User: What surface does this minibinder cover on its target, a SnoaL-like domain-containing protein from Pseudomonadota?

Target: MRNTLRNFSFILLCATAGMVQAADDAKAVVEGYMAAWNAHDVDKAASFLAEDAVYFDATVGTPQKGRVAARDNVIKVFVGAVPDLTWKMTSEPIVSPDGIAFQWEFAGNNSGAWSAETPATNKPLKFEGVSFVRVKDGKITYQGDYYDALGFNKQLGW

Starting binder: EPTLKELAREARRLLREIRRVRRSGDDPEKARRLFRQARRVAQRIADRSDDPGLRFVLQIKLAAFQ

Predicted structure:
Amino acid sequence: MRNTLRNFSFILLCATAGMVQAADDAKAVVEGYMAAWNAHDVDKAASFLAEDAVYFDATVGTPQKGRVAARDNVIKVFVGAVPDLTWKMTSEPIVSPDGIAFQWEFAGNNSGAWSAETPATNKPLKFEGVSFVRVKDGKITYQGDYYDALGFNKQLGW
Amino acid sequence: EPTLKELAREARRLLREIRRVRRSGDDPEKARRLFRQARRVAQRIADRSDDPGLRFVLQIKLAAFQ
Repeated sequence: MRNTLRNFSFILLCATAGMVQAADDAKAVVEGYMAAWNAHDVDKAASFLAEDAVYFDATVGTPQKGRVAARDNVIKVFVGAVPDLTWKMTSEPIVSPDGIAFQWEFAGNNSGAWSAETPATNKPLKFEGVSFVRVKDGKITYQGDYYDALGFNKQLGW
Repeated sequence: EPTLKELAREARRLLREIRRVRRSGDDPEKARRLFRQARRVAQRIADRSDDPGLRFVLQIKLAAFQ
């Protein structure tokens, strides 16, 4: 009985330590992902995404399905349009074993084109949002972005 | 079948007309119809275009009228 209670306490401590390590791993993955964005390294940023990751921009409404789609239609677009971008957490994140939610600021100058039809505005851009990011096995499996789309448009003259 | 260039021109026309109708305030049902049309045109462009930023740009510009 005494050995059984000691073994149960050790198993519980190991389970809680594993949950703490998984939460720390999720935060570290997202910090590395944001660092790659801040280095303007499209391929490095995309490498943090699972092959089947889903990227959801609430303003767009239709998710990007897969690492390649997120790389080409999100990361490459923003790094190209705002090649001096910064993206940083603005508060202590909410962290769990399978994900992280955080407030952020995105800032830079729109010195690159958004698309073939949409040239650079050459205007400064600075806006805030929240992301919900899920992490599994050291990769991002889901990113949801929620931000001030009206402020975004106003700053670019759109 | 219209070209991508023609669809892009139609999307820009619809956005301009939505702005005009909304500023007047006289016909909110027309503004809603125009918004739905603009979203359908934007989706058709996004489904056919291989331009990486086109869906994002059209949808974020439309967000001003939601």

Reply: It covers a largely hydrophobic patch formed by the target's Val60, Val77, Phe78, Trp114, Tyr147, Phe152 and Trp158, bordered by a loop carrying Ser115, Ala116 and Glu117. The binder lays its third helix across the patch, while its first helix reaches Glu117. Every structure and outcome here is computed, with no laboratory measurement behind it.

User: In the first round, is Asp51→Leu in the binder an upgrade for binding?

Reply: No, it's a large predicted downgrade. Asp51, in the loop just before the third helix, rests against the target's Ser115 and hydrogen-bonds to the backbone of Ala116. Leucine's side chain cannot make that bond, and the variant has no reliable placement on the target. The starting sequence remains the working design.

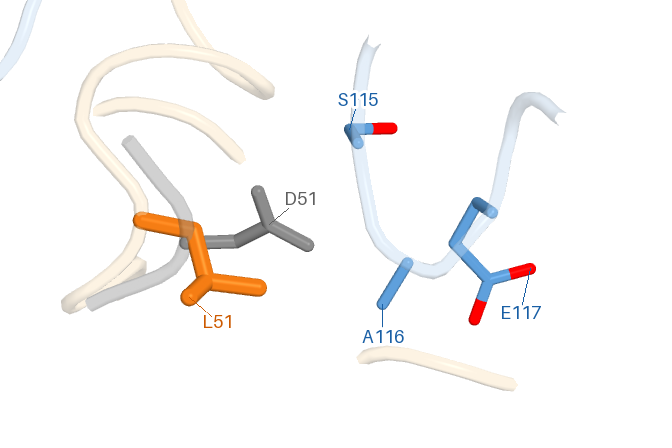
Asp51→Leu laid onto the earlier pose near Ser115, Ala116 and Glu117, with the old side chain gray, the new one orange and target residues blue. Throughout, dashed lines are the polar contacts of just the one model drawn; the text follows the consensus of the predictions, so the two can differ.

User: How would Arg19→Thr change the interaction with the target?

Reply: It likely wouldn't change it, by the prediction. Arg19, on the first helix, only grazes the target's Trp158, and the shorter threonine makes no lasting contact. There seems to be little to lose at this stage, and arginine stays.

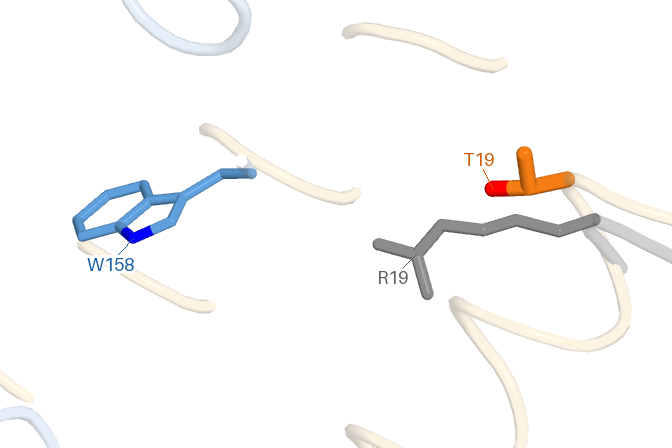
Arg19→Thr beside the target's Trp158.

User: How does Ala64→Val change affinity?

Reply: It probably raises the predicted affinity. Near the end of the third helix, alanine hardly reaches the target's Leu150 and Asn153, whereas valine packs against both. Its extra methyl groups plausibly fill spare room, outweighing a lost contact between the binder's Ile60 and the target's Thr59. Val64 joins the working design.

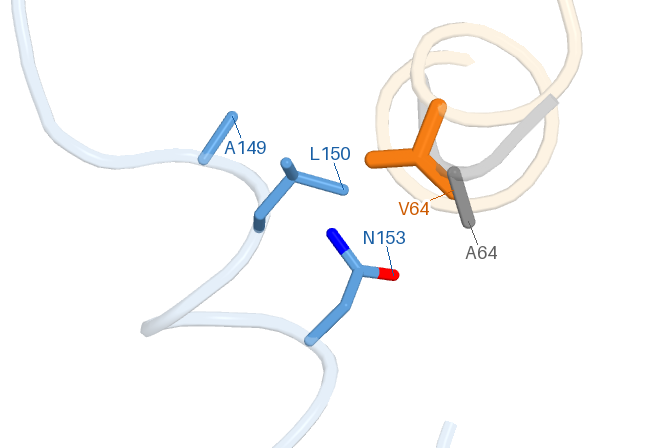
Ala64→Val with the target's Ala149, Leu150 and Asn153.

User: Does the Phe56→Lys variant retain less affinity than the working design?

Reply: Yes, it is predicted to retain far less. Phe56, on the third helix, nestles among the target's Val60, Phe78, Trp114 and Phe152. With lysine, no dependable complex emerges. Exchanging an aromatic ring for a charge in such oily surroundings is the likely cause, so phenylalanine stays.

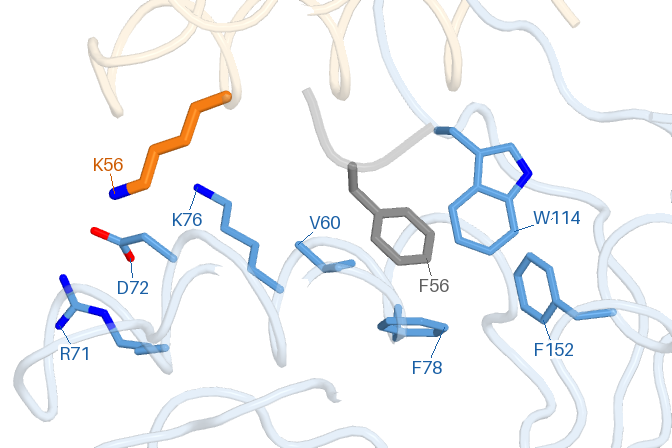
Phe56→Lys laid onto the earlier pose, with target residues including Val60, Phe78, Trp114 and Phe152.

User: Suppose Asp51→Glu is introduced. What happens to binding?

Reply: Predicted binding decreases. In the current working design, Asp51 only brushes the target's Ser115 and Ala116. Glutamate packs against Ser115 and hydrogen-bonds to the Ala116 backbone, but the binder's Ala8 loses its contact with Glu117. The longer side chain may nudge the binder out of position despite its better local contacts. The change is dropped.

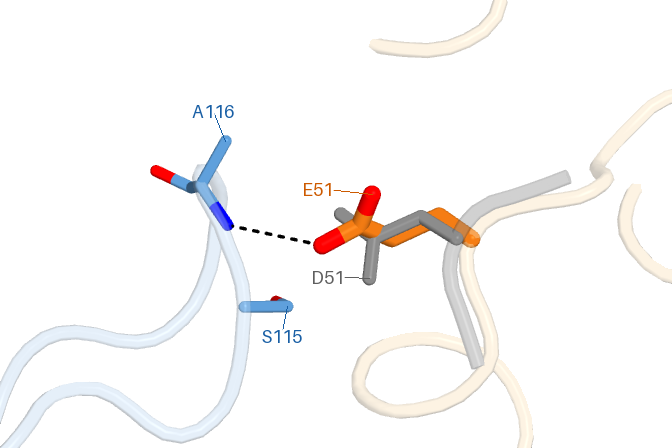
Asp51→Glu next to the target's Ser115 and Ala116.

User: Is Asp51→Phe an upgrade over the working design?

Reply: No, it's a steep downgrade in the prediction. A bulky ring replaces the small acid that skims the target's Ser115 and Ala116, and the binder's position becomes uncertain. As with leucine, a hydrophobic group appears ill suited to this loop. Asp51 is kept.

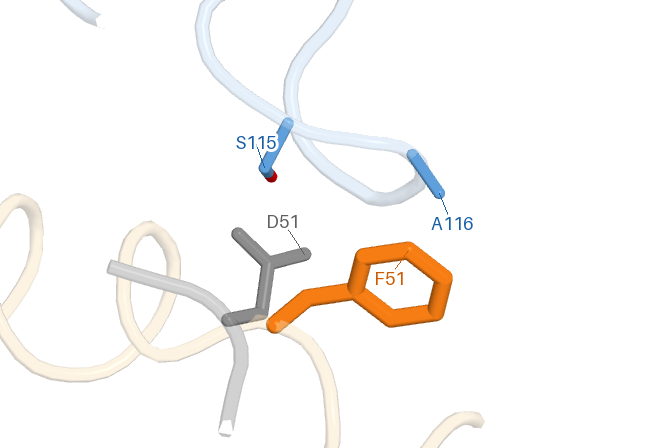
Asp51→Phe laid onto the earlier pose beside the target's Ser115 and Ala116.

User: How would Val57→Met affect the interaction?

Reply: It would weaken it greatly, according to the model. Val57, on the third helix, fits against the target's Trp114, Thr118 and Trp158. Methionine is also hydrophobic, yet it yields no trustworthy binding arrangement. This suggests a space that takes a compact side chain but not a longer one, and valine stays.

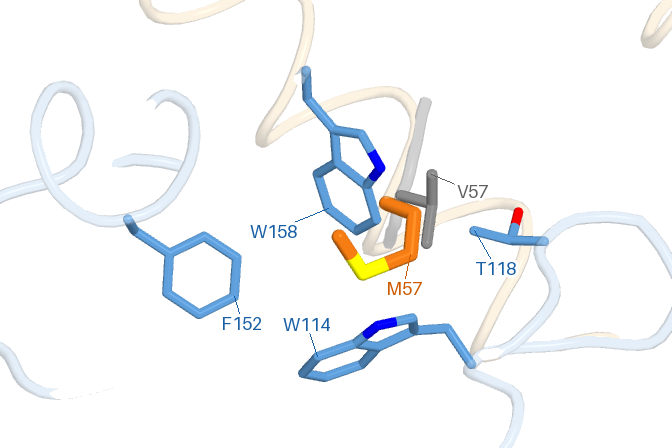
Val57→Met among the target's Trp114, Thr118, Phe152 and Trp158.

User: What does Gly53→Ser do to affinity?

Reply: It probably lowers it sharply, as computed. Gly53, early in the third helix, makes only glancing contact with the target's Val77, Trp114 and Ser115. With serine, the model cannot place the binder with any certainty. Glycine's lack of a side chain may be what lets the helix sit so close, so light contact need not mean free space. Glycine is retained.

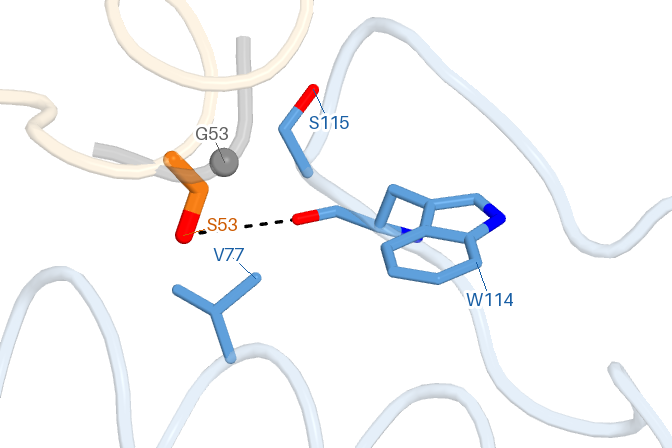
Gly53→Ser near the target's Val77, Trp114 and Ser115.

User: Does the Ile60→Asn variant hold less affinity than the working design?

Reply: Yes, it is expected to hold less. Ile60, on the third helix, lies against the target's Tyr147, Phe152 and Trp158, with a backbone hydrogen bond to Asn153. Asparagine hydrogen-bonds to Tyr147 and Asn153 and still meets Phe152, but loses Trp158. Those bonds may not repay the cost of taking a polar amide out of water and setting it among aromatic rings. Isoleucine stays.

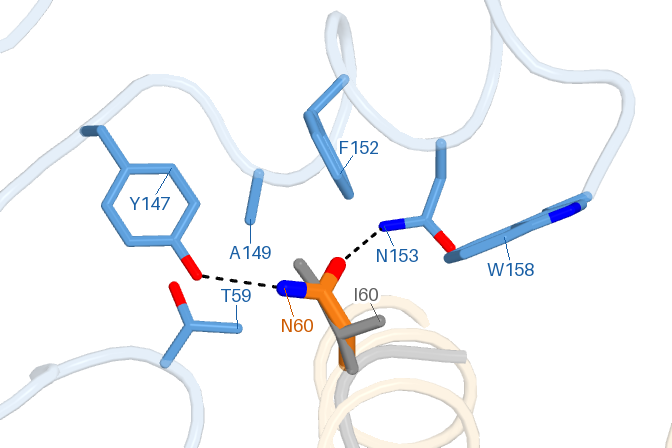
Ile60→Asn with target residues including Tyr147, Phe152, Asn153 and Trp158.

User: If Phe56→Leu goes in, what happens to binding?

Reply: Modelled binding decreases. Leucine keeps the target's Phe78 and picks up Val77, but gives up Val60, Trp114 and Phe152, and the binder's Ile60 loses Tyr147. It does less harm than lysine, presumably because it is hydrophobic, but seems too small to span the pocket as the ring does. Phe56 remains.

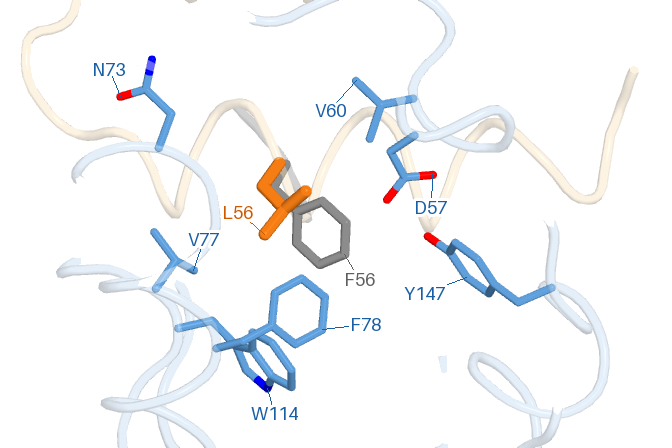
Phe56→Leu with target residues including Val60, Val77, Phe78 and Trp114.

User: Would Asp51→Lys be an upgrade?

Reply: No, it's a major predicted downgrade. A long, positive side chain replaces the short, negative one at the edge of the target's Ser115 and Ala116, and no convincing complex results. Being polar is apparently not enough here, and the working design keeps aspartate.

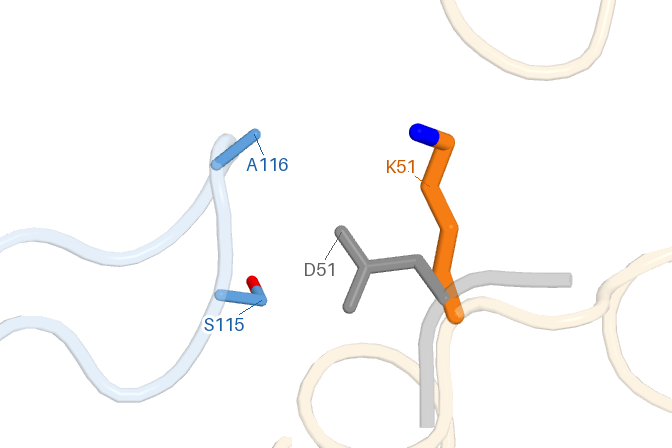
Asp51→Lys beside the target's Ser115 and Ala116.

User: How would Lys61→Ile alter the interaction?

Reply: It would weaken the predicted interaction. On the third helix, both lysine and isoleucine lean on the target's Trp158, so the contacts don't explain the difference. One possibility is that a long, positively charged side chain suits the tryptophan ring better than a short, branched one. The change is not carried forward.

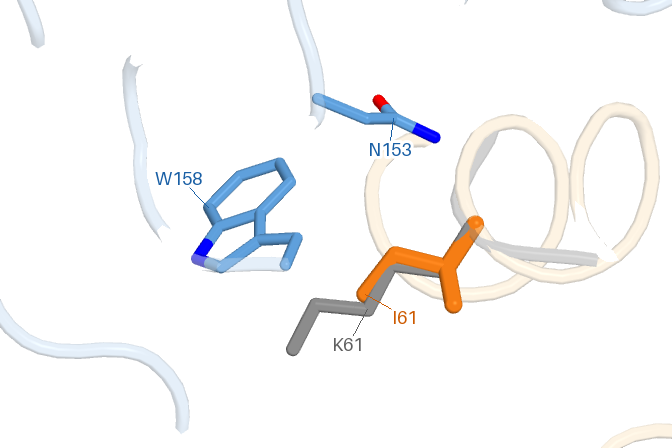
Lys61→Ile with the target's Asn153 and Trp158.

User: How does Ile60→Ala change affinity?

Reply: It probably leaves the predicted affinity unchanged. Alanine gives up the packing against the target's Tyr147, Phe152 and Trp158, keeping only the backbone hydrogen bond to Asn153. That packing therefore looks dispensable, which suggests that asparagine's trouble comes from its polar group more than from lost bulk. With nothing gained, Ile60 stays.

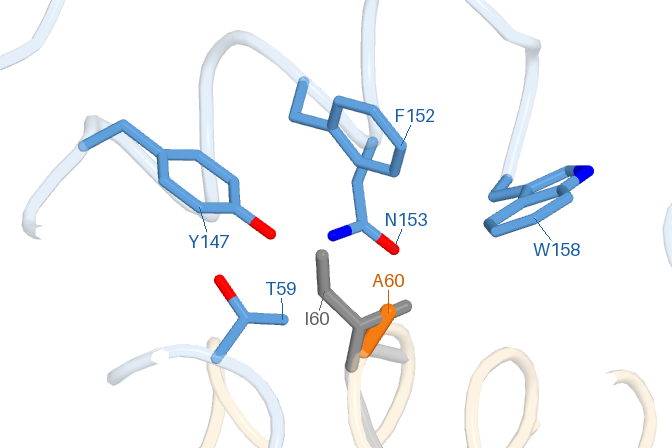
Ile60→Ala with target residues including Tyr147, Phe152, Asn153 and Trp158.

User: Does the Asp51→Ala variant retain less affinity than the working design?

Reply: Yes, the prediction has it retaining less. Alanine loses even the light touch on the target's Ser115 and Ala116. Elsewhere, the binder's Arg55 gains contact with the target's Thr62, and Ile60 with Thr59 and Ala149, without making up the difference. Since small, large, acidic and basic replacements all fall short, aspartate may help shape the binder itself, perhaps by capping the start of the third helix. It stays.

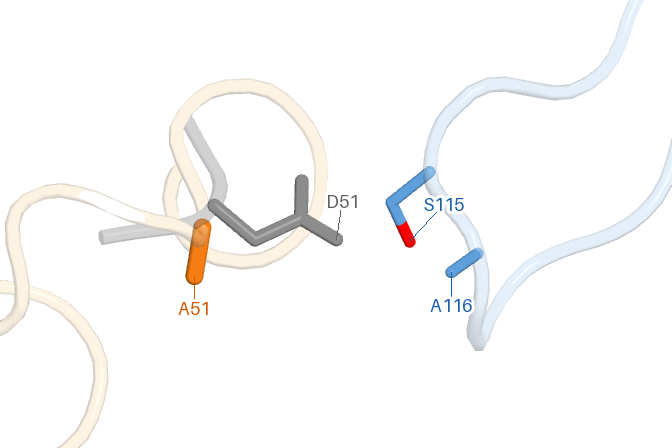
Asp51→Ala near the target's Ser115 and Ala116.

User: Say Lys61→Arg is introduced. What happens to binding?

Reply: Computed binding increases. Arginine rests on the target's Trp158 as lysine does. Meanwhile, the binder's Arg19 gains a hydrogen bond to the backbone of Gly157, and Ile60 loses contact with Trp158. Arginine's flat, charged tip may suit the tryptophan ring, which would fit isoleucine's poorer showing, though the new hydrogen bond could also contribute. Arg61 enters the working design.

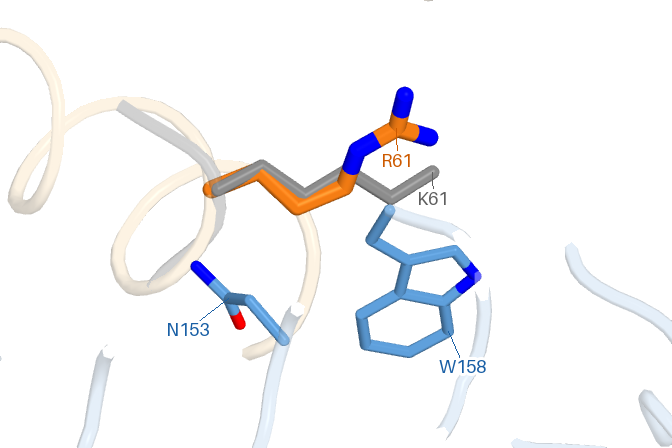
Lys61→Arg with the target's Asn153 and Trp158.

User: Is Lys5→Tyr an upgrade for binding?

Reply: No, it's a predicted downgrade. Lys5, near the start of the first helix, lies against the target's Glu117, while tyrosine finds no stable partner. Losing both that contact and a positive charge near the acid is a plausible cause. Lysine is kept.

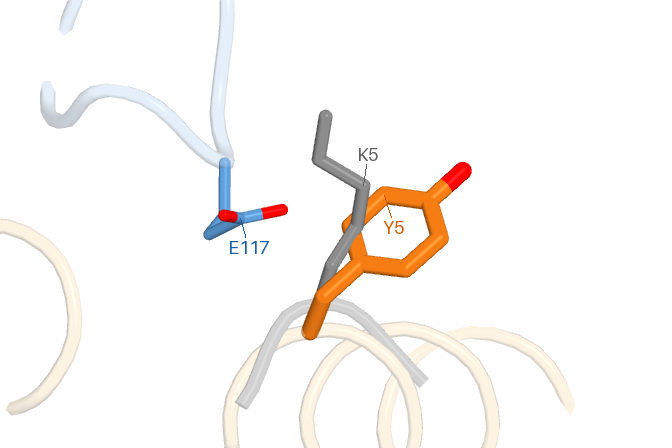
Lys5→Tyr beside the target's Glu117.

User: With Arg61 in place, how would Ile60→Asn change the interaction?

Reply: It would weaken it in this prediction too. Isoleucine now packs against the target's Tyr147 and Phe152 and keeps its backbone bond to Asn153. Asparagine again hydrogen-bonds to Tyr147 and Asn153 and touches Phe152. There is no Trp158 contact to lose this time, which strengthens the inference that the polar amide is the problem. Ile60 remains.

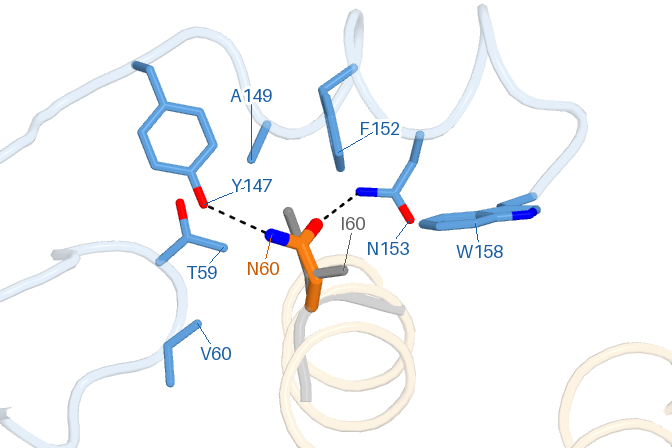
Ile60→Asn with nearby target residues including Tyr147, Ala149, Phe152 and Asn153.

User: What effect does Arg9→Lys have on affinity?

Reply: It probably leaves it where it is, by the model's estimate. Neither side chain at this first-helix position makes lasting contact with the target, and the positive charge is preserved. The working design keeps Arg9.

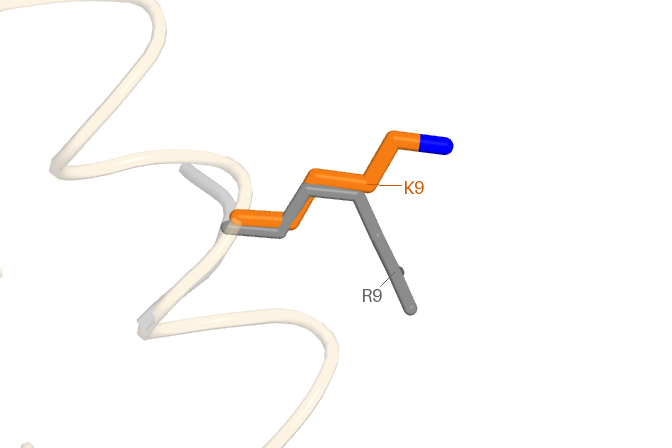
Arg9→Lys, with no target residue close enough to be drawn.

User: Does the Arg12→Leu variant retain less affinity than the working design?

Reply: No, it is predicted to hold more. Arg12, on the first helix, forms a salt bridge with the target's Glu117 in the starting design, but by this round it hydrogen-bonds to that residue's backbone. Leucine packs against Glu117 instead, while the binder's Leu54 loses its contact there. A compact, helix-friendly side chain against the glutamate's carbon atoms may be worth more than a hydrogen bond from a flexible arginine. Leu12 is carried forward.

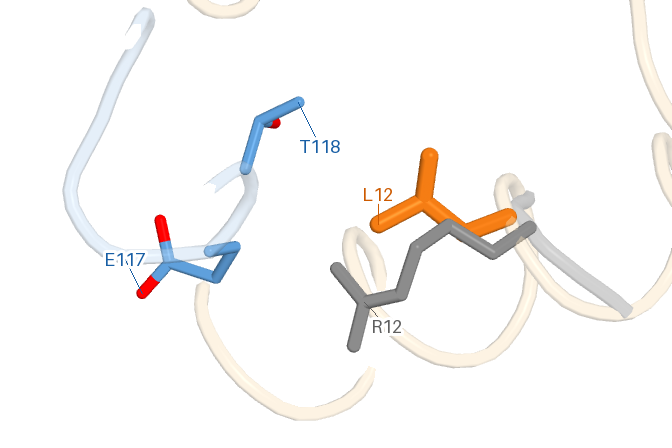
Arg12→Leu with the target's Glu117 and Thr118.

User: Which design comes out best overall?

Reply: The one combining Arg12→Leu/Lys61→Arg/Ala64→Val. Its predicted binding is far better than that of the starting design, and its interface is modelled with confidence.

Final binder: EPTLKELAREALRLLREIRRVRRSGDDPEKARRLFRQARRVAQRIADRSDDPGLRFVLQIRLAVFQ

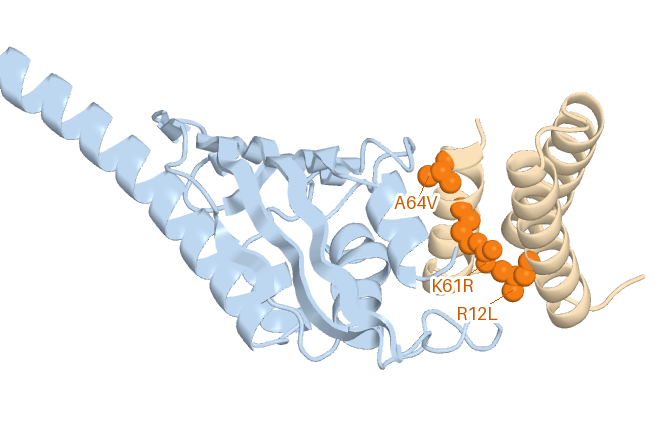
The whole final complex, with the target pale blue, the binder pale orange and the side chains that differ from the start shown as orange spheres.

User: So what does this target want from a binder?

Reply: The predictions favor a closely fitted helix across the hydrophobic patch. On the binder, that means the aromatic Phe56 among the target's Val60, Phe78, Trp114 and Phe152, the compact Val57 against Trp114, Thr118 and Trp158, and glycine at position 53, with aspartate at 51 leading into the helix. Further along, they favor a nonpolar residue at 60, where isoleucine and alanine both serve, arginine at 61 against Trp158, and valine at 64 against Ala149, Leu150 and Asn153. The binder's Pro52 and Gln59 also touch the target, but their importance is untested.

On the first helix, they favor Lys5 and Leu12 against the target's Glu117. Arg19 ends up reaching Gly157 and Trp158, although it is dispensable earlier on, and position 9 takes arginine or lysine equally well.

They weigh against replacing Asp51, adding bulk at 53, lengthening 57, or putting a charged or smaller side chain at 56. Asparagine at 60, isoleucine at 61 and tyrosine at 5 are also best avoided. Size and fit appear to count for more than added hydrogen bonds, since both Glu51 and Asn60 gain such bonding and still lower predicted binding.